# A helical minibinder for a Nitrospira DUF2202 protein

The target is a DUF2202 domain-containing protein from Nitrospira, possibly a single domain of it, and the binder has 63 residues.

Target sequence: MLDANTKAMVLEALMDEYKSRAFYRLVLNTFGEIRPFSNIVNAEETHARALELLCGHFGIPLPKDDWEKRLEPPSSILEACQAGVQGEHDNIAMYDRFLRQTKVPEVLTLFQRLQTASRQHHLPAFERCVARGGQFGRGAMPLGRFRADRPGRHGRLDDGKPGPQHA

Starting design: MSEFEKALEQFLSDMQVILELYDKLDESDDDDDDDIEEALDDVEADFAKTYEKIVETEEEEEE

Structure prediction before any mutation:
């Protein structure tokens, strides 16, 4: 069983992942399927799941994720990426604080890996977005991208389930 | 090392692969990187199986 201080840190980390996920979803809903948000939101799902596994292992009830009601959309993609840079800096600093306070091996391992993800992957991706002024792509493509022929039509979803009956 | 720690390490290994593949997509000038997306589909499927295995194992040990 985790001590109260370590439990609070795990819950804070999980709520931070939920917040980031909600923000990236809001960006995608506002501006469409844009990088780096489309990639990073999926990575944040894996981060949230890792923290949820840790909670389940230690018997910590999962908090409610209601961040979508508490966030406002950014006014531009550039502003979204600037918020991303700041969010990753805050996340890295949060884990710096936590890593000095817990000695539980499973918690240390996960916090170190999540901090490394922010430092080595997410922050540079947002910094690149800011350096481009919020523009995605190289701007040289005339109308779109060529795609290889592929069996996108093979689908993995026709399992015979009835449609939703309630909302 | 406990069974949970071993399962967590596998889970984190899959997470690392996912991060590296998303870096490649973000840095790509060409959205025709179908091989990267196929690799992502495979790793995300493995990730989901590992998640379910951990949850099932933890539920059986609550007794």
């Amino acid at each position: 069983m985790l001590d109260a201080n370590t439990k609070a840190m795990v819950l804070e980390a999980l709520m931070d992942e939920y917040k980031s996920r909600a923000f990236y979803r809001l960006v995608l809903n506002t501006f469409g399927e844009i990088r780096p948000f489309s990639n990073i939101v999926n990575a944040e799902e894996t981060h949230a799941r890792a923290l949820e596994l840790l909670c389940g292992h230690f018997g910590i009830p999962l908090p409610k994720d209601d961040w979508e009601k508490r966030l406002e959309p950014p006014s531009s993609i550039l502003e979204a990426c600037q918020a991303g840079v700041q969010g990753e800096h805050d996340n890295i600093a949060m884990y710096d604080r936590f890593l000095r306070q817990t000695k539980v091996p499973e918690v240390l391992t996960l916090f170190q890996r999540l901090q490394t993800a922010s430092r080595q992957h997410h922050l540079p991706a947002f910094e690149r977005c800011v350096a481009r002024g919020g523009q995605f792509g190289r701007g040289a493509m005339p109308l779109g991208r060529f795609r290889a022929d592929r069996p996108g039509r093979h689908g993995r979803l026709d399992d015979g389930k009835p449609g939703p009956q309630h909302a | 090392m406990s069974e949970f720690e071993k399962a967590l390490e596998q889970f984190l290994s899959d997470m690392q692969v996912i991060l590296e593949l998303y870096d490649k997509l973000d840095e790509s000038d060409d959205d025709d990187d179908d091989d990267i997306e196929e690799a992502l589909d495979d790793v995300e499927a493995d990730f989901a199986k590992t998640y379910e295995k951990i949850v099932e194992t933890e539920e059986e040990e609550e007794e």

No binder here has been made or tested, and all structures and outcomes are computed.

The starting design has two helices joined by an acidic loop. Helix 1 runs along the target: binder Phe4 lies against target Leu53, Leu54 and His57, binder Met15 and Leu19 meet target His47 and His121 respectively, and binder Asp26 pairs with target Arg128. Helix 2 adds contacts from target Thr46 to His57. Each design below is compared with the template, meaning the best design up to that point.

## The patch around target Leu53

Computationally, the binder carrying Tyr51→Met binds comparably to the template. Methionine rests on target Arg49 and Leu53 just as tyrosine does, although the pose shifts and helix 1 exchanges some contacts. A flexible nonpolar chain seems to serve here as well as an aromatic ring. The template keeps Tyr51.

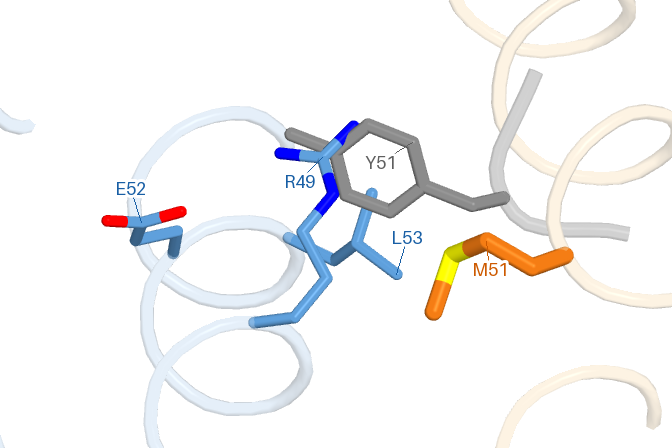
Tyr51→Met beside target Arg49, Glu52 and Leu53, with the old side chain in gray, the new one in orange and target residues in blue. These views use one predicted model apiece and draw its polar contacts as dashes; some don't hold up in repeat predictions, and the text doesn't count them.

Against the template, Phe4→Leu + Glu20→Trp is predicted to bind worse. Binder Phe4 reaches target Leu53, Leu54, His57 and Glu106, whereas the smaller leucine retains only His57. Tryptophan settles against target His121, which the glutamate only grazes, and the pose shifts. Lost packing at position 4 is a plausible cause, but neither replacement is tried alone, and both are dropped.

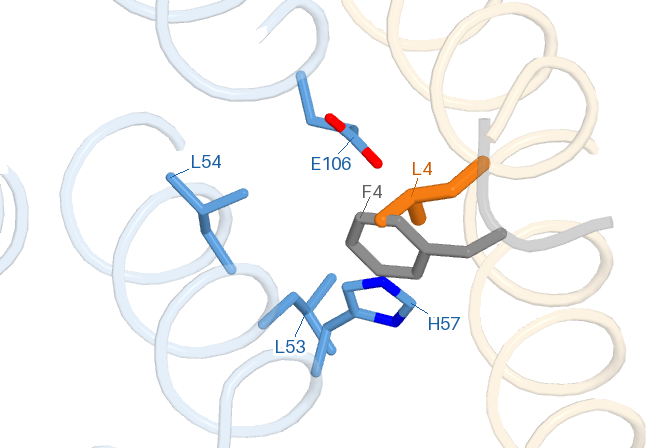
Phe4→Leu with target Leu53, Leu54, His57 and Glu106.

## The polar side of the site and the loop end

Swapped into the template, Leu25→Gly impairs predicted binding. The backbone hydrogen bond to target Arg35 survives, but the binder moves, and distant contacts with target Arg49 and His57 loosen. Glycine has no side chain and favors helices poorly, so it may unsettle the end of helix 1. Leu25 stays.

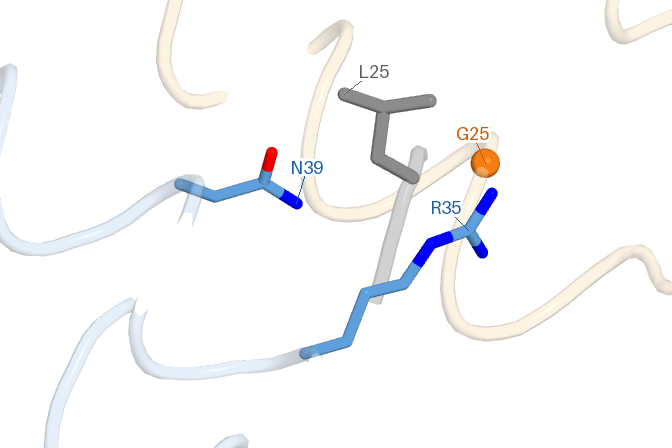
Leu25→Gly near target Arg35 and Asn39.

Modelling Ser13→Lys suggests unchanged binding. Serine only brushes target Arg113, and lysine finds no lasting partner. The added positive charge presumably stays in solvent, and the replacement is not kept.

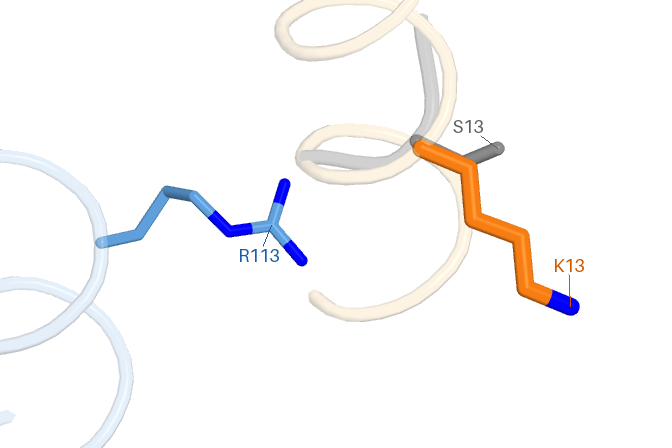
Ser13→Lys near target Arg113.

The Asp34→Glu variant, modelled with the target, seems no different as a binder. Neither acid holds a steady target contact from this position in helix 2, so the replacement only lengthens a side chain outside the interface. Asp34 remains.

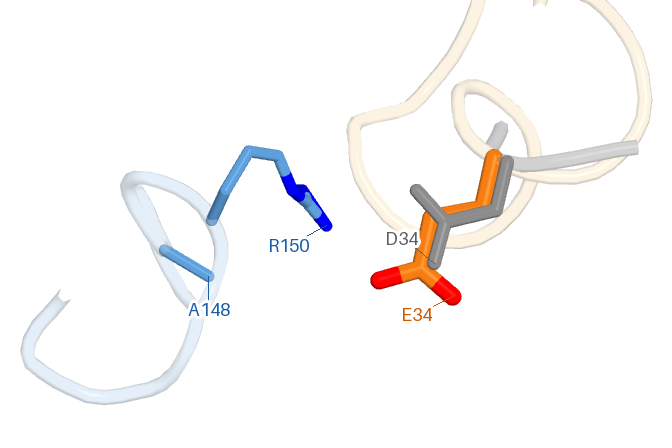
Asp34→Glu with target Ala148 and Arg150.

With Asp23→Asn, the binder is expected to rank alongside the template. The amide lies against target His121 and hydrogen-bonds to it as the carboxylate does, which suggests that this contact needs no negative charge. The template is unchanged.

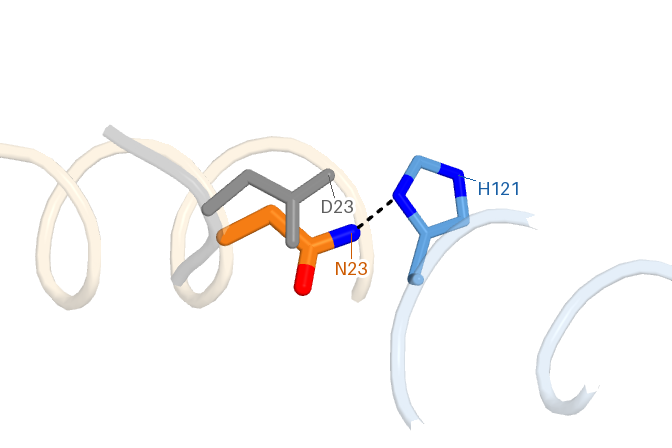
Asp23→Asn beside target His121.

In the calculations, the binder carrying Glu27→Arg compares favorably with the template. Both side chains lie against target Arg128, and the new one brings a like charge close to it, so simple charge pairing does not explain the result. Arginines can stack despite their charge, and the gain may also be indirect. Binder Asp26 picks up contacts with target Arg35 and Pro36, and binder Ile18 with target Thr46, although binder Asp23 loses its hydrogen bond to target His121. Arg27 enters the template.

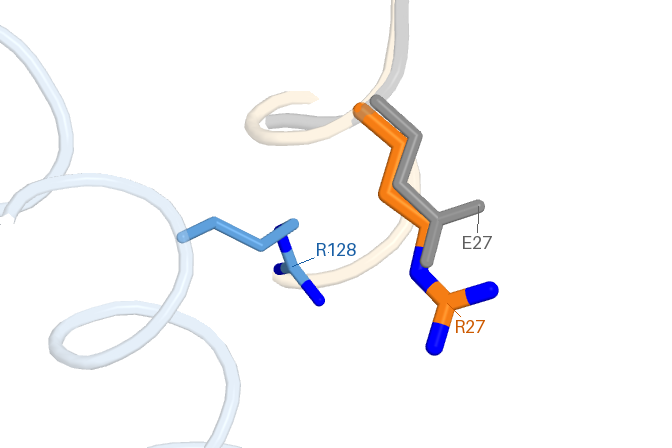
Glu27→Arg beside target Arg128.

## The middle of helix 1

Relative to this template, Leu19→Asp comes out better in predicted binding. Leucine sits against target Ala117, His121 and His122, while aspartate meets target His47 and hydrogen-bonds to it. Binder Asp23 also regains its bond to target His121. Among these histidines, a short hydrogen-bond acceptor appears to be worth more than nonpolar bulk. Asp19 is carried forward.

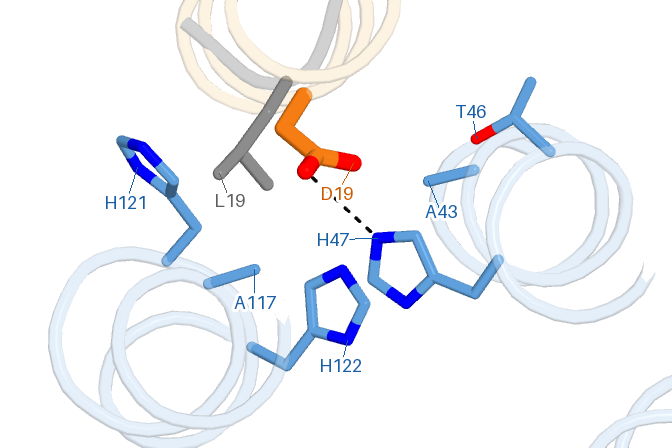
Leu19→Asp among target His47, Ala117, His121 and His122.

Introduced into the template, Tyr22→His weakens predicted binding. Histidine touches the same target residues as tyrosine, namely Asn39, Asn42 and Ala43, so the contacts leave the loss unexplained. The smaller, more polar ring may cover this surface less well. Tyr22 is retained.

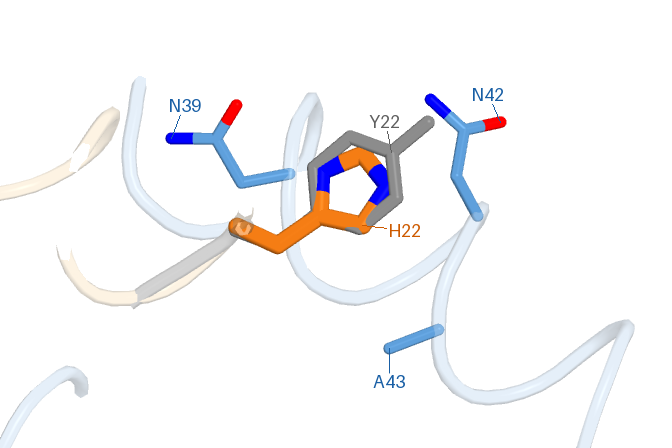
Tyr22→His against target Asn39, Asn42 and Ala43.

## Around target Leu54 and His57

Evaluating Leu8→Phe + Glu58→Ile points to better predicted binding. Binder position 8 trades contact with the charged target Glu106 for target Leu54, a more natural partner for a hydrophobic side chain. Ile58 gives up the glutamate's hydrogen bond to target His57 but lies across both Gly56 and His57. Meanwhile, binder Phe4 loses touch with target Leu54 and Glu106. Improved nonpolar packing is a reasonable reading, though the credit cannot be divided between the replacements. Both join the template.

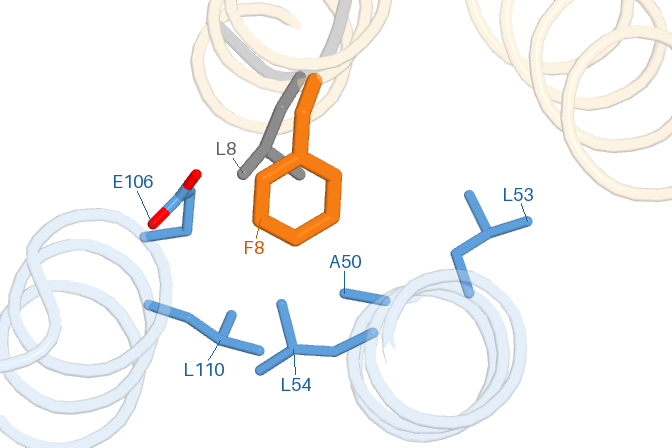
Leu8→Phe with target Leu53, Leu54, Glu106 and Leu110.

## The rim and the loop

In the modelled complex, the Ser13→Asp variant looks much like the template in binding strength. Aspartate forms a salt bridge with target Arg113, which serine hardly reaches. Exposed ion pairs often gain little because both partners are already well solvated, and the equally neutral result with lysine suggests that charge matters little here. Ser13 stays.

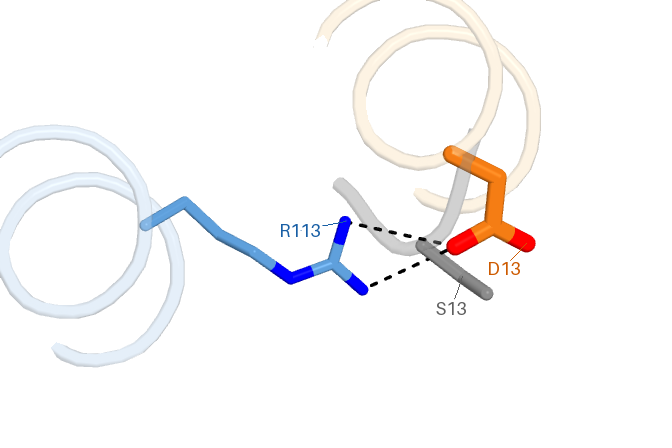
Ser13→Asp beside target Arg113.

With Asp30→Asn, predicted binding is level with the template. Neither loop residue contacts the target steadily, and the loss of a backbone hydrogen bond between binder Asp26 and target Arg35 has no evident cost. The replacement is set aside.

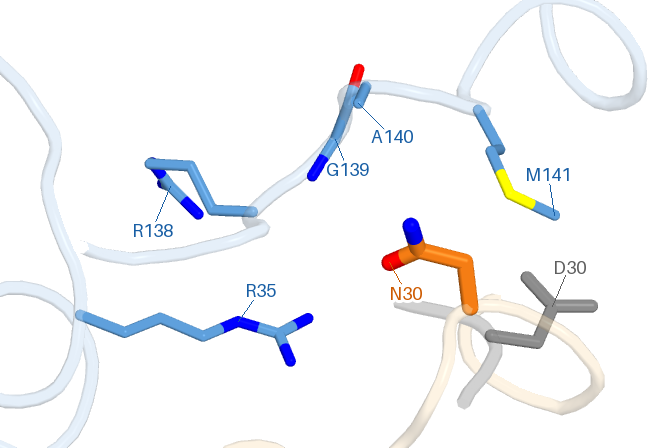
Asp30→Asn near target Arg35, Arg138 and Met141.

The binder carrying Asp31→Glu is computed to bind about as well as the template. This loop position keeps its charge and has no steady target partner in either form, so the extra length probably has nothing to act on. Asp31 remains.

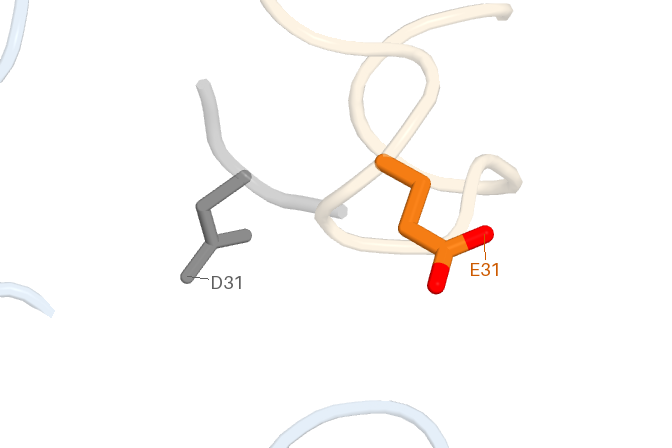
Asp31→Glu, with the old binder laid onto the new pose and no target residue close enough to draw.

## Along helix 1, from target His47 to Glu106

Compared with the template, Ile18→Leu is predicted to be equivalent. Isoleucine rests on target Thr46, while leucine, which branches farther from the backbone, only skims it. Close packing at this spot appears dispensable, and the template keeps Ile18.

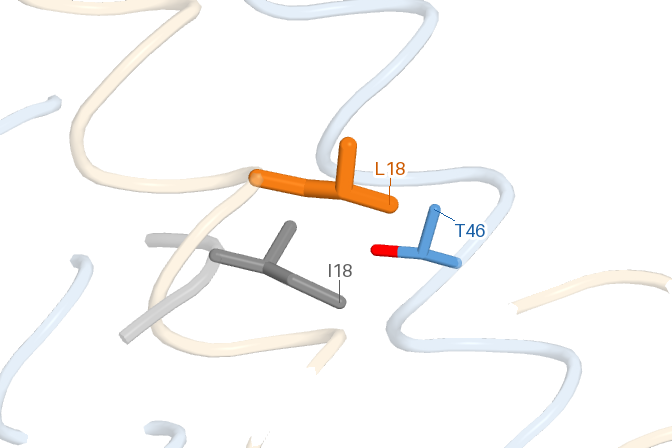
Ile18→Leu beside target Thr46.

Placed in the template, Asp19→Met reduces predicted binding. Methionine touches target His47 and Ala117 but loses the hydrogen bond to His47, and the bond from binder Gln16 to target Arg113 also disappears. Added packing from binder Phe4, Phe8 and Leu12 does not make up the difference. Both leucine and methionine thus trail aspartate, supporting the inference that this position benefits from a polar bond to the histidine. Asp19 stays.

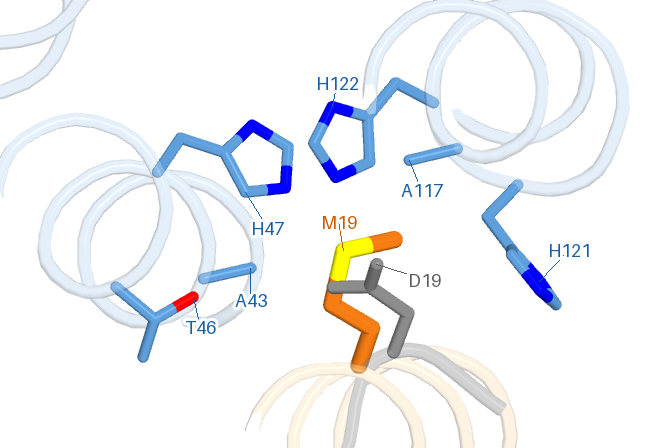
Asp19→Met among target His47, Ala117, His121 and His122.

The model of Glu20→Met indicates no real change in binding. Both side chains only graze target His121. The acid therefore seems unnecessary, which is a hint, short of proof, that the earlier Phe4→Leu + Glu20→Trp design suffers at position 4; tryptophan's bulk could still play a part. Glu20 is kept.

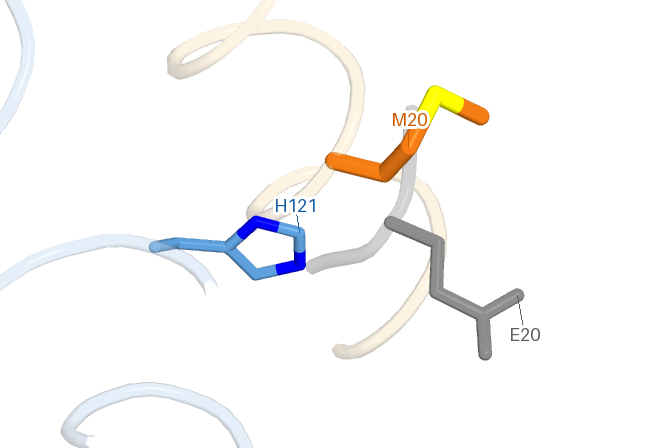
Glu20→Met near target His121.

Modelled on the target, the Leu12→Val variant appears to bind as well as the template. Leucine contacts target Leu110 and makes a backbone hydrogen bond with target Arg113, whereas valine simply rests against Arg113. A new hydrogen bond from binder Glu61 to target His57 may help offset the losses. Leu12 remains.

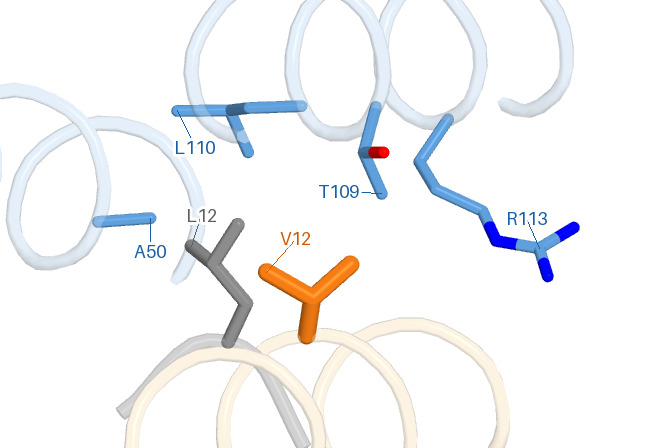
Leu12→Val with target Thr109, Leu110 and Arg113.

With Glu5→Gln + Glu9→Leu, the binder likely ranks beside the template in predicted binding. Glutamine turns a like-charge approach to target Glu106 into a hydrogen bond, and leucine lightly touches target Thr109, where the glutamate has no steady contact. Binder Asp41 also gains a salt bridge with target Arg150. These changes look chemically favorable but bring no net gain, and neither replacement is adopted.

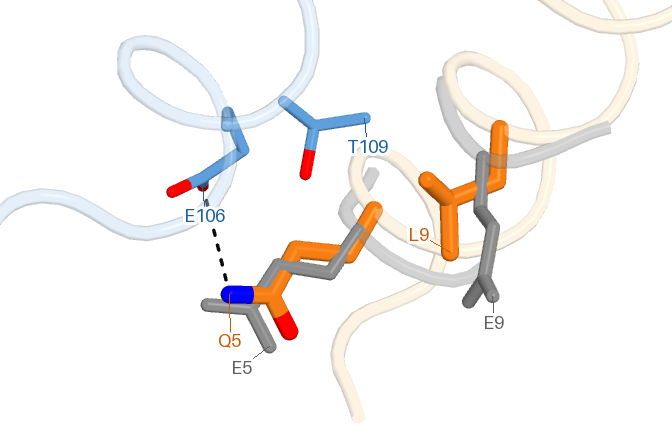
Glu5→Gln + Glu9→Leu beside target Glu106 and Thr109.

## What the target wants from a binder

The best design is the starting sequence with Leu8→Phe + Leu19→Asp + Glu27→Arg + Glu58→Ile. It is predicted to bind far better than the start, and its modelled interface is confident.

Final design: MSEFEKAFEQFLSDMQVIDELYDKLDRSDDDDDDDIEEALDDVEADFAKTYEKIVETIEEEEE

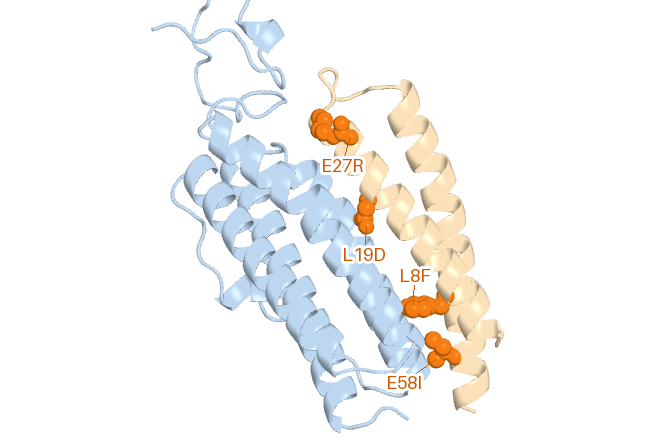
The final complex, with the target in pale blue, the binder in pale orange and the side chains that differ from the start as orange spheres.

The predictions favor a helix that is hydrophobic at one end and largely polar at the other. Binder Phe4, Phe8, Phe11, Tyr51, Ile54 and Ile58 cover the target from Arg49 to His57, with binder Met15 and Phe47 continuing the packing onto target Thr46. Of these, position 51 also accepts methionine, Phe8 and Ile58 are supported only as a pair, and positions 11, 15, 47 and 54 are never varied.

Farther along, the predictions favor a short acceptor, aspartate, at binder position 19 facing target His47, and tyrosine at 22 over target Asn39, Asn42 and Ala43. Either aspartate or asparagine at 23 can bond to target His121. Binder Asp26 pairs with target Arg128, and arginine is preferred to glutamate at 27 despite the like charge.

The choices to avoid are leucine or methionine at binder position 19, histidine at 22, glycine at 25, and leucine at 4 combined with tryptophan at 20. The conservative replacements at 12 and 18, and those at the peripheral positions 5, 9, 13, 30, 31 and 34, leave predicted binding about the same, even when they add a salt bridge or hydrogen bond.